Engineer: The target is thiol reductase thioredoxin from Actinomycetota: MLVFFWSERSGPARRMESLLAHLARKERERLRVRRVDVDASPEVAERFKVEVVPTLVLVKNKQALARLEGRTSAPRIEAMLEPHLPPVLALA

The starting nanobody, numbered sequentially along its chain, is: QVQLQESGGGLVQAGGSLRLSCAASGSTFGIDVMGWYRQAPGKQRELVAAIYRSGDIEYANSVKGRFTISRDNAANTVYLQMNSLKPEDTAVYYCNVLRNIGAGVYRIYWGQGTQVTVSS

This is the structural model for those sequences.
Amino acid sequence: MLVFFWSERSGPARRMESLLAHLARKERERLRVRRVDVDASPEVAERFKVEVVPTLVLVKNKQALARLEGRTSAPRIEAMLEPHLPPVLALA
Amino acid sequence: QVQLQESGGGLVQAGGSLRLSCAASGSTFGIDVMGWYRQAPGKQRELVAAIYRSGDIEYANSVKGRFTISRDNAANTVYLQMNSLKPEDTAVYYCNVLRNIGAGVYRIYWGQGTQVTVSS
């Protein structure tokens, strides 16, 4: 599961939402994407030690496997995910 | 690196007023957003008011016309004047700061919270 930590009051975090919505649709067979508004749910951000937004955390079995802090790109996100996702048919 | 010191909470009767203050100290460069959130027992934390470095202001609909946010940029201090208080305003009020640290990254800071209790 990929967790997206964001804030309504942060422009860079909001701009990542459409990119992640696209990724969630593209990878719906292998990946679940959840959004956490850090202003509404600060306790969740604290549990994952998230102090900056935007932040992506890859979670499996309640364990953080990888994270990306700051604005990023689809290629960087996909590179972070690929070692941890189950094999997929070569469909592109 | 940013410390937030809140003050001004307490117990007040309905129709009364309180003024909250929150002073930011430490690494205060890049503070773009200062604001107040509140959380009542069993509810999610919600925006009350936010003020941007640009001077733009946001209010929750439930407090428009009763609450006024302001900021002193020289003192890195945000204020919330709360008038015509209602029992529904009872909550812990948290100061919030978003500091731009470059490269599209914002660091988030919270105060410890101050209790506001409005009796009927």

Analyst: All structures and binding outcomes here are computed, with no experimental measurement behind them.

Engineer: Is the binder's Arg107 to Lys variant worth pursuing for binding?

Analyst: Not for binding, which is predicted to be about unchanged. Arg107, in CDR3, forms a salt bridge with the target's Glu51 and rests against its Val52. Lysine, also long and positively charged, does the same. The starting design remains the running best.

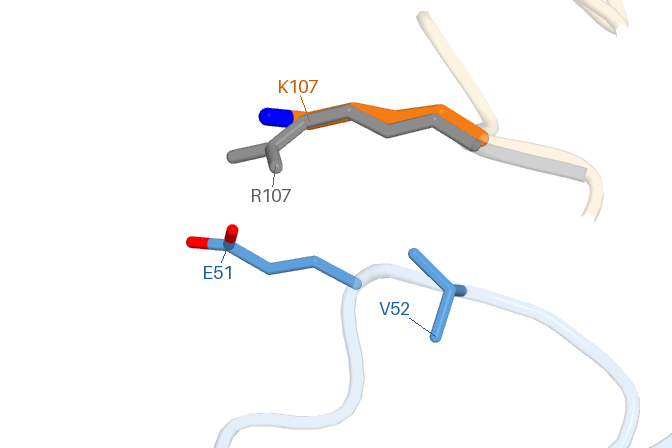
Arg107 to Lys beside the target's Glu51 and Val52, with the old side chain gray, the new one orange and target residues blue. In every panel, a dashed line is a polar contact in that particular model; a bond that most other predictions lack is treated as absent in the text.

Engineer: With its Ala103 to Arg, does the binder hold onto the target as well as before?

Analyst: Yes, about as well in the prediction. This CDR3 alanine only grazes the target's Arg71, and the arginine finds no lasting partner. The edit is not kept.

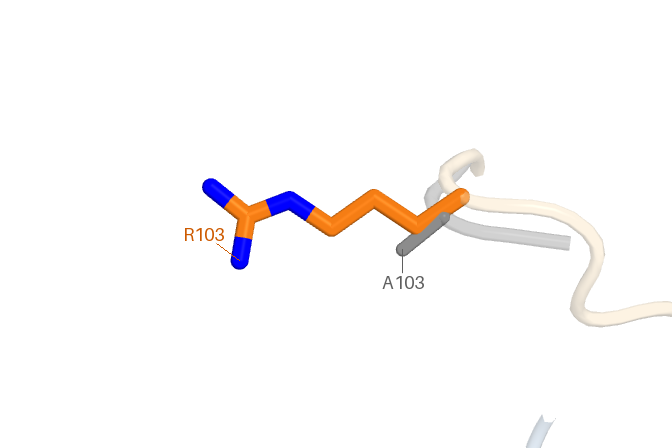
Ala103 to Arg, with no target residue near enough to draw.

Engineer: Is binding gained or reduced with Arg107 to Glu and Ile108 to Arg together?

Analyst: Predicted binding is reduced, so both are dropped. The binder's Ile108, also in CDR3, lies against the target's Val38 and Val53, and its backbone hydrogen bonds to that of the target's Glu51. The variant has no reliable pose from which to read new contacts. Glu107 could repel Glu51, and Arg108 would bring charge to a hydrophobic patch, but their effects cannot be separated.

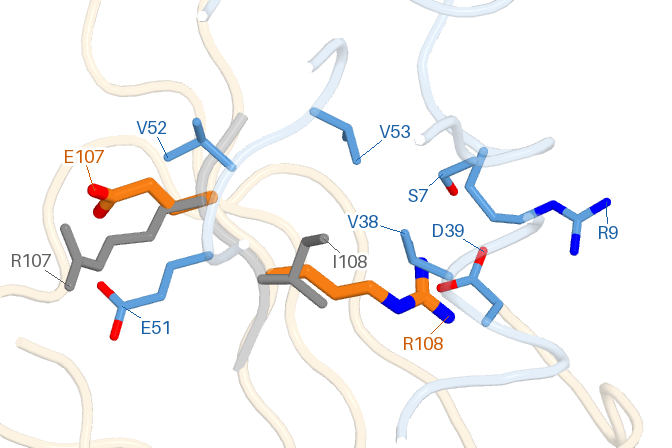
Arg107 to Glu and Ile108 to Arg, laid onto the earlier pose near the target's Val38, Glu51, Val52 and Val53.

Engineer: Is binding lower or higher after the binder's Glu58 to Ile and Tyr106 to Trp?

Analyst: Lower, by the prediction, and neither is kept. Glu58, in CDR2, forms a salt bridge with the target's Arg9. Tyr106, in CDR3, sits against the target's Ser10 and Pro12 and pairs backbone to backbone with its Val53. The variant's placement is uncertain. Isoleucine cannot make a salt bridge and tryptophan needs more room, so either could contribute.

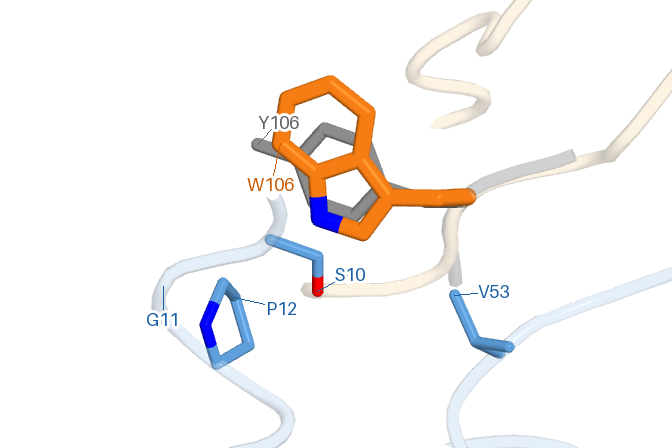
Tyr106 to Trp near the target's Ser10, Pro12 and Val53.

Engineer: Is binding diminished in the binder's Val105 to Thr variant?

Analyst: No, it is predicted to be enhanced. This CDR3 valine touches the target's Val52, and threonine keeps that contact while also reaching the target's Gly70. It has a similar branched shape with a hydroxyl in place of a methyl, which may suit a spot beside exposed loop backbone. Thr105 joins the running best.

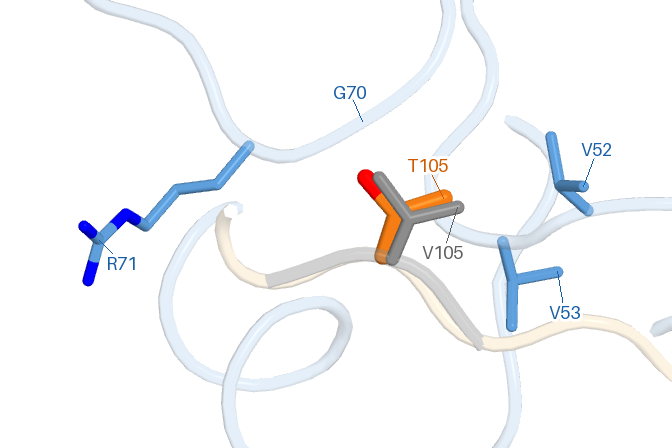
Val105 to Thr with the target's Val52, Val53, Gly70 and Arg71.

Engineer: Is a binder with Arg107 to Pro and Ile108 to His worth pursuing?

Analyst: Not for binding, where the predicted result is about the same. Pro107 keeps the contact with the target's Val52 but gives up the salt bridge to its Glu51. His108 preserves the backbone bond to Glu51, touches the target's Val38, Glu51 and Val52 while leaving Val53, and hydrogen bonds to the backbone of its Val50.

Nearby, the binder's Gly104 gains a backbone bond with the target's Arg71 and Tyr106 settles against Val53, while Thr105 leaves Gly70. Gains and losses seem to cancel, and the running best stands.

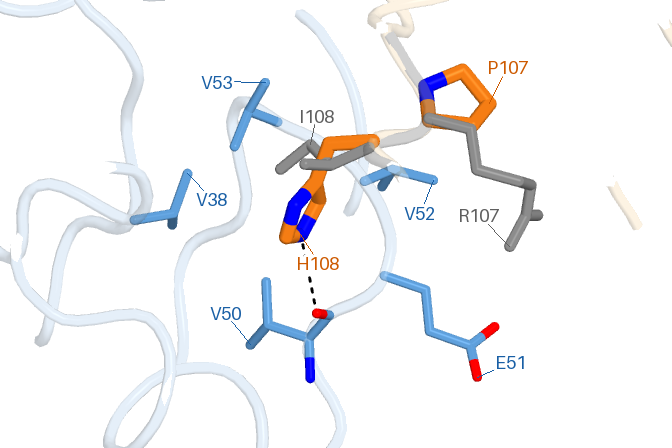
Arg107 to Pro and Ile108 to His with the target's Val38, Val50, Glu51, Val52 and Val53.

Engineer: With its Ala50 to Thr, does the binder still hold on as well?

Analyst: Yes, and it is predicted to hold on far better. This CDR2 alanine hardly reaches the target's Arg9, whereas threonine presses against it. The binder's framework Leu47 now meets Arg9 too, and Asn96 in CDR3 hydrogen bonds to it.

The gain comes despite Glu58 losing its salt bridge to Arg9, Tyr106 leaving the target's Pro12, and framework Trp110 leaving the target's Asp39. A snugger pocket around the arginine apparently outweighs these losses. Thr50 is carried forward.

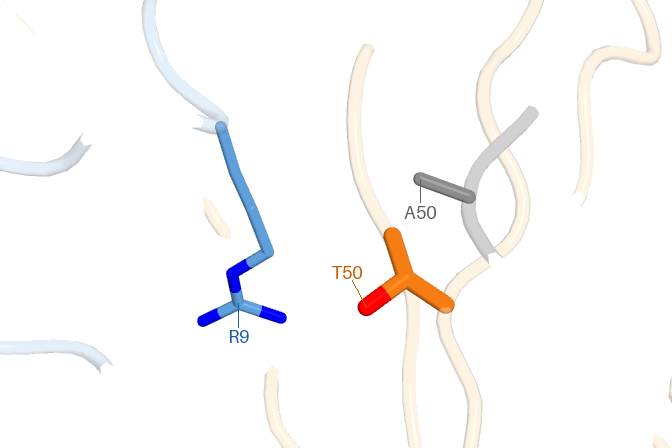
Ala50 to Thr beside the target's Arg9.

Engineer: Is binding gained or reduced with the binder's Leu98 to Arg?

Analyst: Sharply reduced, in the prediction, so leucine stays. Leu98, in CDR3, lies against the target's Arg9. Arginine instead hydrogen bonds to the target's Ser7 and forms a salt bridge with its Asp39, and the binder's Glu58 regains its bridge to Arg9. But Arg9 loses its contact with the binder's Val33 and its hydrogen bonds to Tyr37 and Asn96. A neighbouring positive charge probably unsettles Arg9, and the new salt bridges do not compensate.

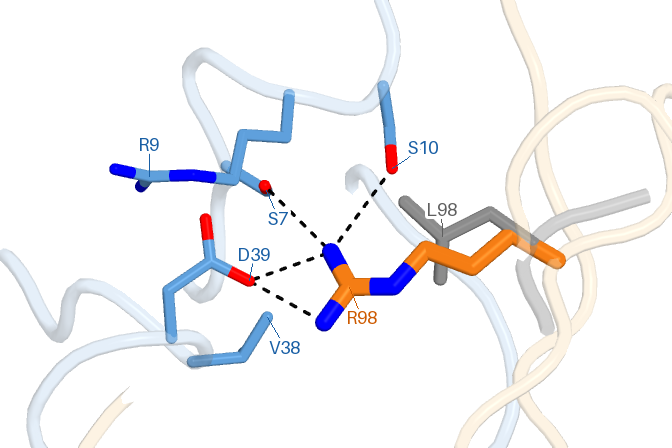
Leu98 to Arg among the target's Ser7, Arg9, Ser10, Val38 and Asp39.

Engineer: Is binding lower or higher after the binder's Asn96 to Asp?

Analyst: Much lower, as modelled, and the edit is dropped. Asparagine's hydrogen bond to the target's Arg9 becomes a salt bridge, which looks attractive, so the contacts alone do not explain the loss. Possibly stripping water from a carboxylate in this enclosed spot costs more than the pairing returns.

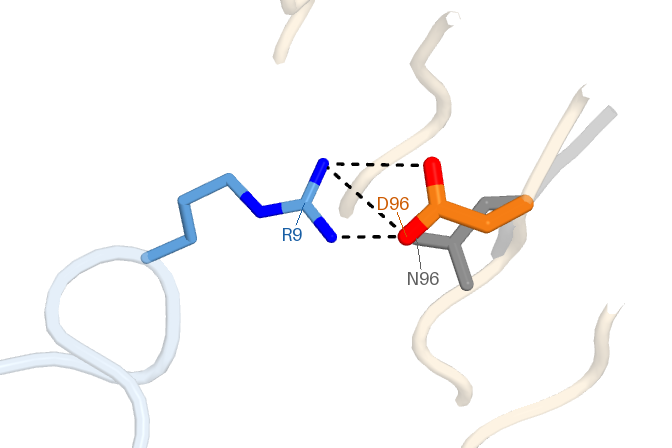
Asn96 to Asp beside the target's Arg9.

Engineer: Is binding diminished with the binder's Ile57 to Leu and Ile108 to Lys?

Analyst: Yes, the prediction is greatly diminished, and neither is kept. Position 57, in CDR2, has no consistent target contact with either side chain. In the running best, Ile108 rests against the target's Glu51. Lysine keeps the backbone bond there but lies against the target's Val38, while the binder's Leu47 loses Arg9. Charge beside a hydrophobic valine is the likelier cause, though this step does not isolate it.

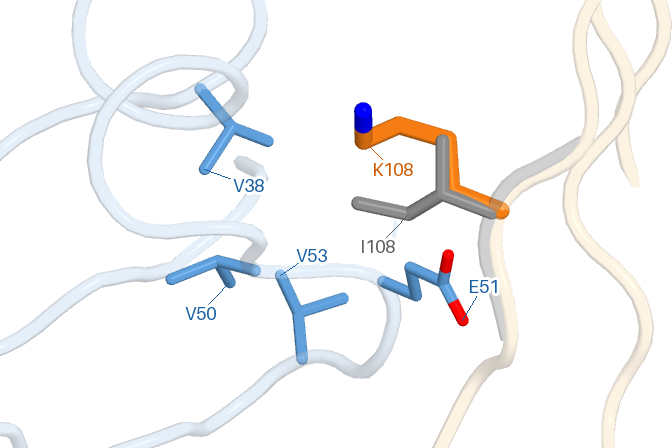
Ile108 to Lys with the target's Val38, Val50, Glu51 and Val53.

Engineer: Is the binder's Tyr106 to Trp worth pursuing on its own?

Analyst: No, it is predicted to bind worse, so tyrosine stays. Tryptophan retains the contact with the target's Ser10 and the backbone bond to its Val53, but the binder's Leu47 slips off Arg9. The larger ring may shift the binder slightly without adding anything useful. It may also have contributed to the earlier loss alongside Glu58 to Ile.

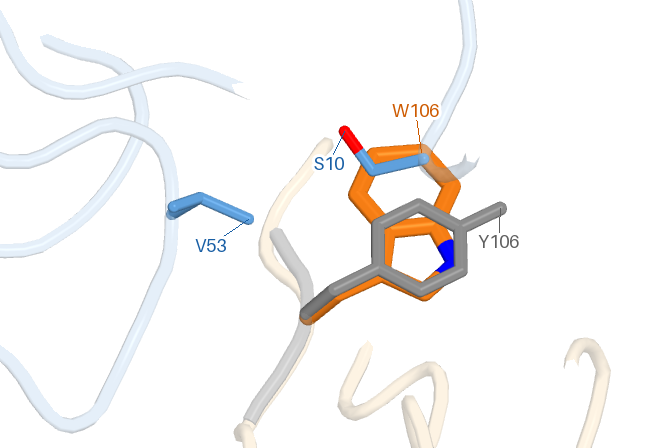
Tyr106 to Trp with the target's Ser10 and Val53.

Engineer: With its Asn96 to Pro, does the binder hold on as well as before?

Analyst: No, far less well in the prediction. Proline cannot replace the hydrogen bond to the target's Arg9 and only brushes it. The binder's Leu47 and Tyr52 also lose Arg9. Tyr106 trades the target's Ser10 for Pro12, and Trp110 returns to its Asp39. Proline may distort the base of CDR3 as well. Taken with the aspartate result, this suggests a neutral hydrogen-bonding partner suits position 96, and asparagine stays.

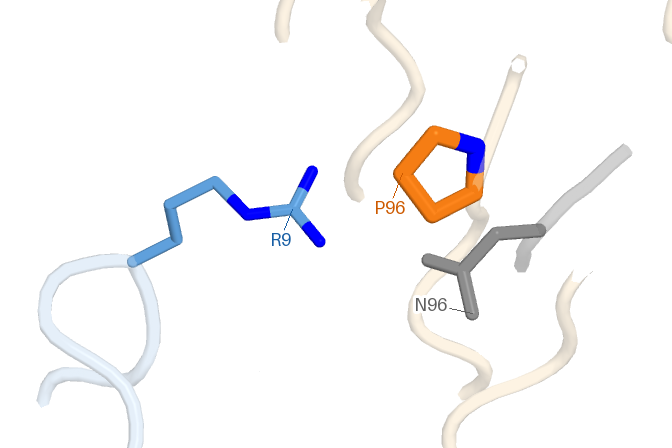
Asn96 to Pro beside the target's Arg9.

Engineer: Is binding gained or reduced with the binder's Val33 to Ile and Tyr52 to Trp?

Analyst: Gained, according to the prediction. Both original residues touch the target's Arg9. Ile33, in CDR1, extends to the target's Ser10 as well. Trp52, in CDR2, stays against Arg9 and adds a hydrogen bond to its backbone. The binder's Tyr37 loses its hydrogen bond to Arg9, and Leu98 loses contact with it. The larger side chains plausibly cover this end of the target's helix more fully, though neither can take sole credit. Both enter the running best.

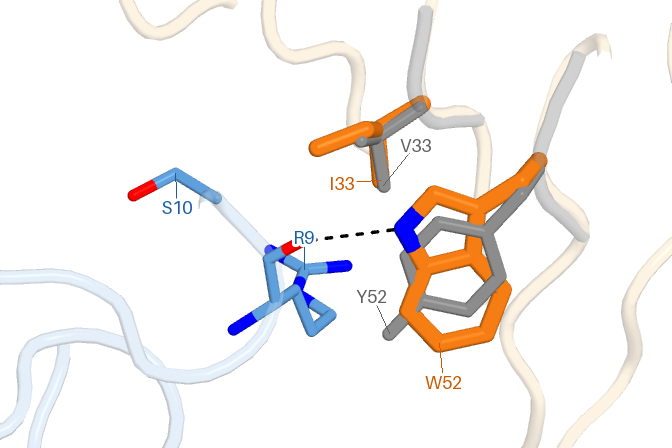
Val33 to Ile and Tyr52 to Trp with the target's Arg9 and Ser10.

Engineer: Is binding lower or higher after taking the binder's Thr50 to Ala again?

Analyst: It is predicted to be far lower. In the running best, Thr50 both touches and hydrogen bonds to the target's Arg9, while alanine scarcely reaches it. The binder's Tyr37 and Leu98 re-engage Arg9, but Tyr37 loses the target's Pro42 and its bond to the Asp39 backbone. The binder's framework Arg45 also loses its backbone bond to the target's Glu43. Threonine thus seems to help seat the wider interface, and it stays.

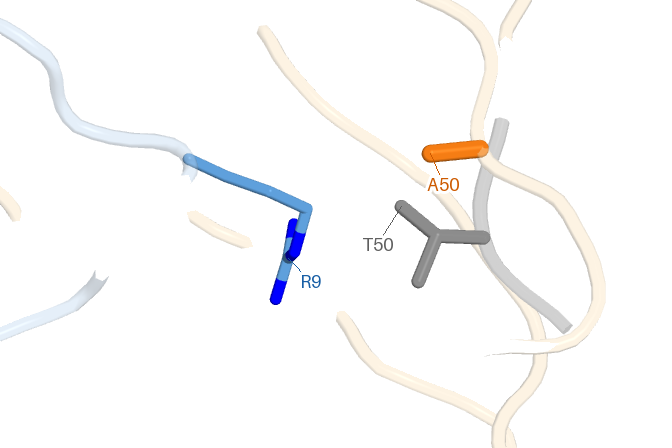
Thr50 to Ala beside the target's Arg9.

Engineer: Is binding diminished in the binder's Trp52 to Gln variant?

Analyst: Yes, severely in the prediction, so tryptophan stays. Glutamine makes only glancing contact with the target's Arg9 and lacks the bond to its backbone. The binder's Leu47 loses Arg9 and Arg107 loses the target's Val52, although Tyr37 gains a hydrogen bond to the target's Asp39. A broad aromatic face, like that of tyrosine or tryptophan, probably supports the arginine in a way a flexible amide cannot.

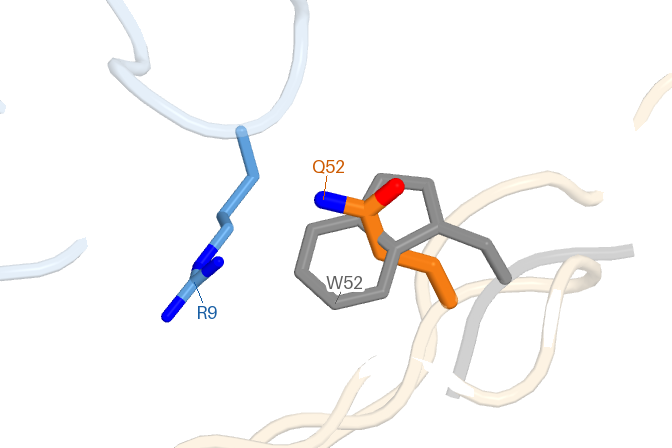
Trp52 to Gln beside the target's Arg9.

Engineer: Is the binder's Ile108 to Asp worth pursuing?

Analyst: No, it is predicted to bind far worse and is dropped. Isoleucine lies against the target's Glu51 and pairs with its backbone, while the variant cannot be docked with confidence. Aspartate would bring negative charge next to that glutamate and the surrounding valines. Every variant with a fully charged residue here fares worse, though only this one isolates the position.

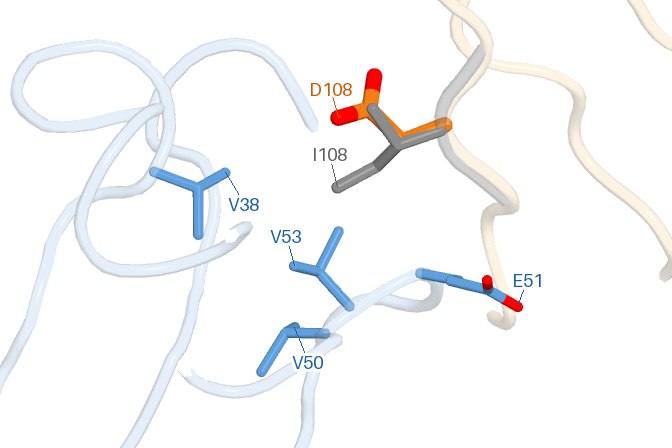
Ile108 to Asp, laid onto the earlier pose near the target's Val38, Val50, Glu51 and Val53.

Engineer: With its Gly104 to Val, does the binder still hold on as well?

Analyst: No, it is predicted to hold on less well, so glycine stays. This CDR3 glycine skims the target's Val53, Pro54 and Arg71, and valine makes firmer contact with Arg71. That does not explain the loss, but the loop may need a backbone shape that glycine adopts more easily.

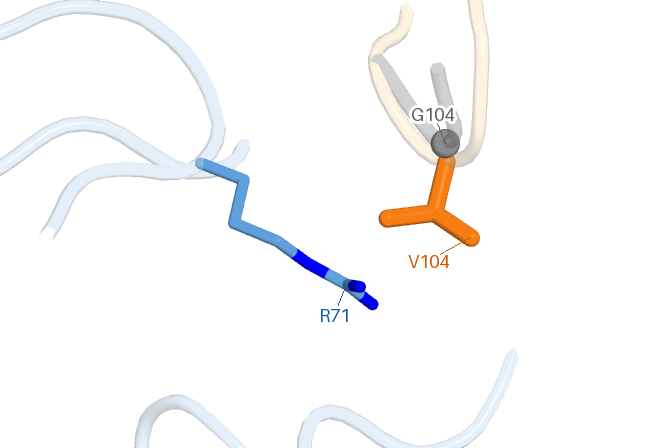
Gly104 to Val beside the target's Arg71.

Engineer: Is binding gained or reduced with Ala103 to Arg on the current running best?

Analyst: Reduced in the prediction, although the same edit is neutral on the starting design. Both side chains only graze the target's Arg71, and the binder's Tyr37 regains a hydrogen bond to the target's Arg9. The contacts offer no clear explanation, and alanine stays.

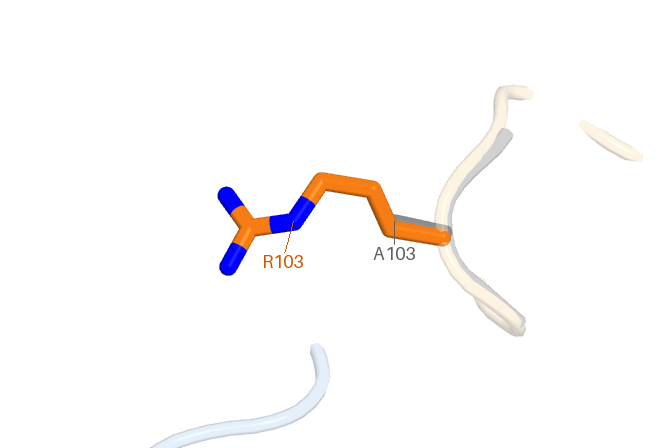
Ala103 to Arg, with no target residue close enough to be shown.

Engineer: Which design is best overall?

Analyst: The one carrying Val33 to Ile, Ala50 to Thr, Tyr52 to Trp and Val105 to Thr. It has a confidently modelled interface and is predicted to bind far better than the start. Its sequence is: QVQLQESGGGLVQAGGSLRLSCAASGSTFGIDIMGWYRQAPGKQRELVATIWRSGDIEYANSVKGRFTISRDNAANTVYLQMNSLKPEDTAVYYCNVLRNIGAGTYRIYWGQGTQVTVSS

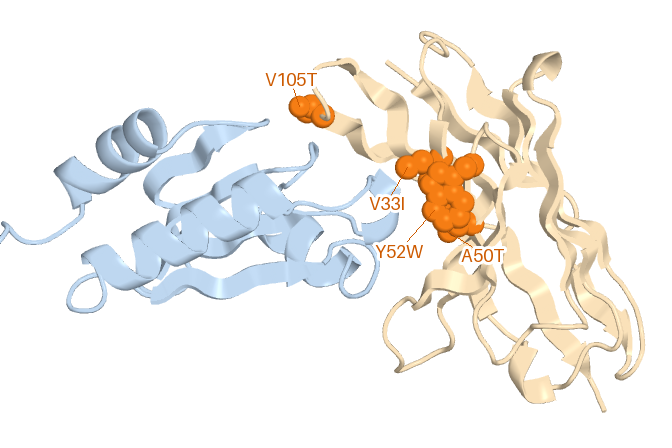
The final complex, with the target pale blue, the binder pale orange and the side chains that differ from the start as orange spheres.

Engineer: What does this target want from a binder?

Analyst: Above all, the predictions favor a close, uncharged pocket around the target's Arg9. The binder supplies it with hydrophobic Ile33 and Leu47, a small hydroxyl-bearing Thr50, an aromatic Trp52 and the neutral amide of Asn96.

They also favor CDR3 pairing backbone to backbone with the target's loop, Tyr106 with Val53 and Ile108 with Glu51. Threonine is preferred to valine at binder position 105. Arg107 bridges to the target's Glu51, though lysine serves on the starting design, and proline is tolerated alongside His108. In the framework, Tyr37, Arg45 and Trp110 gather around the target's Pro42, with Tyr37 bonding to its Asp39 backbone and Arg45 engaging its Glu43 and Glu46.

In the binder, the predictions argue against aspartate or proline at 96, arginine at 98 and charge at 108. They also disfavor shrinking 50, losing the ring at 52, or adding bulk at 103, 104 or 106. Around the target's Arg9, a close fit appears to count for more than an extra salt bridge.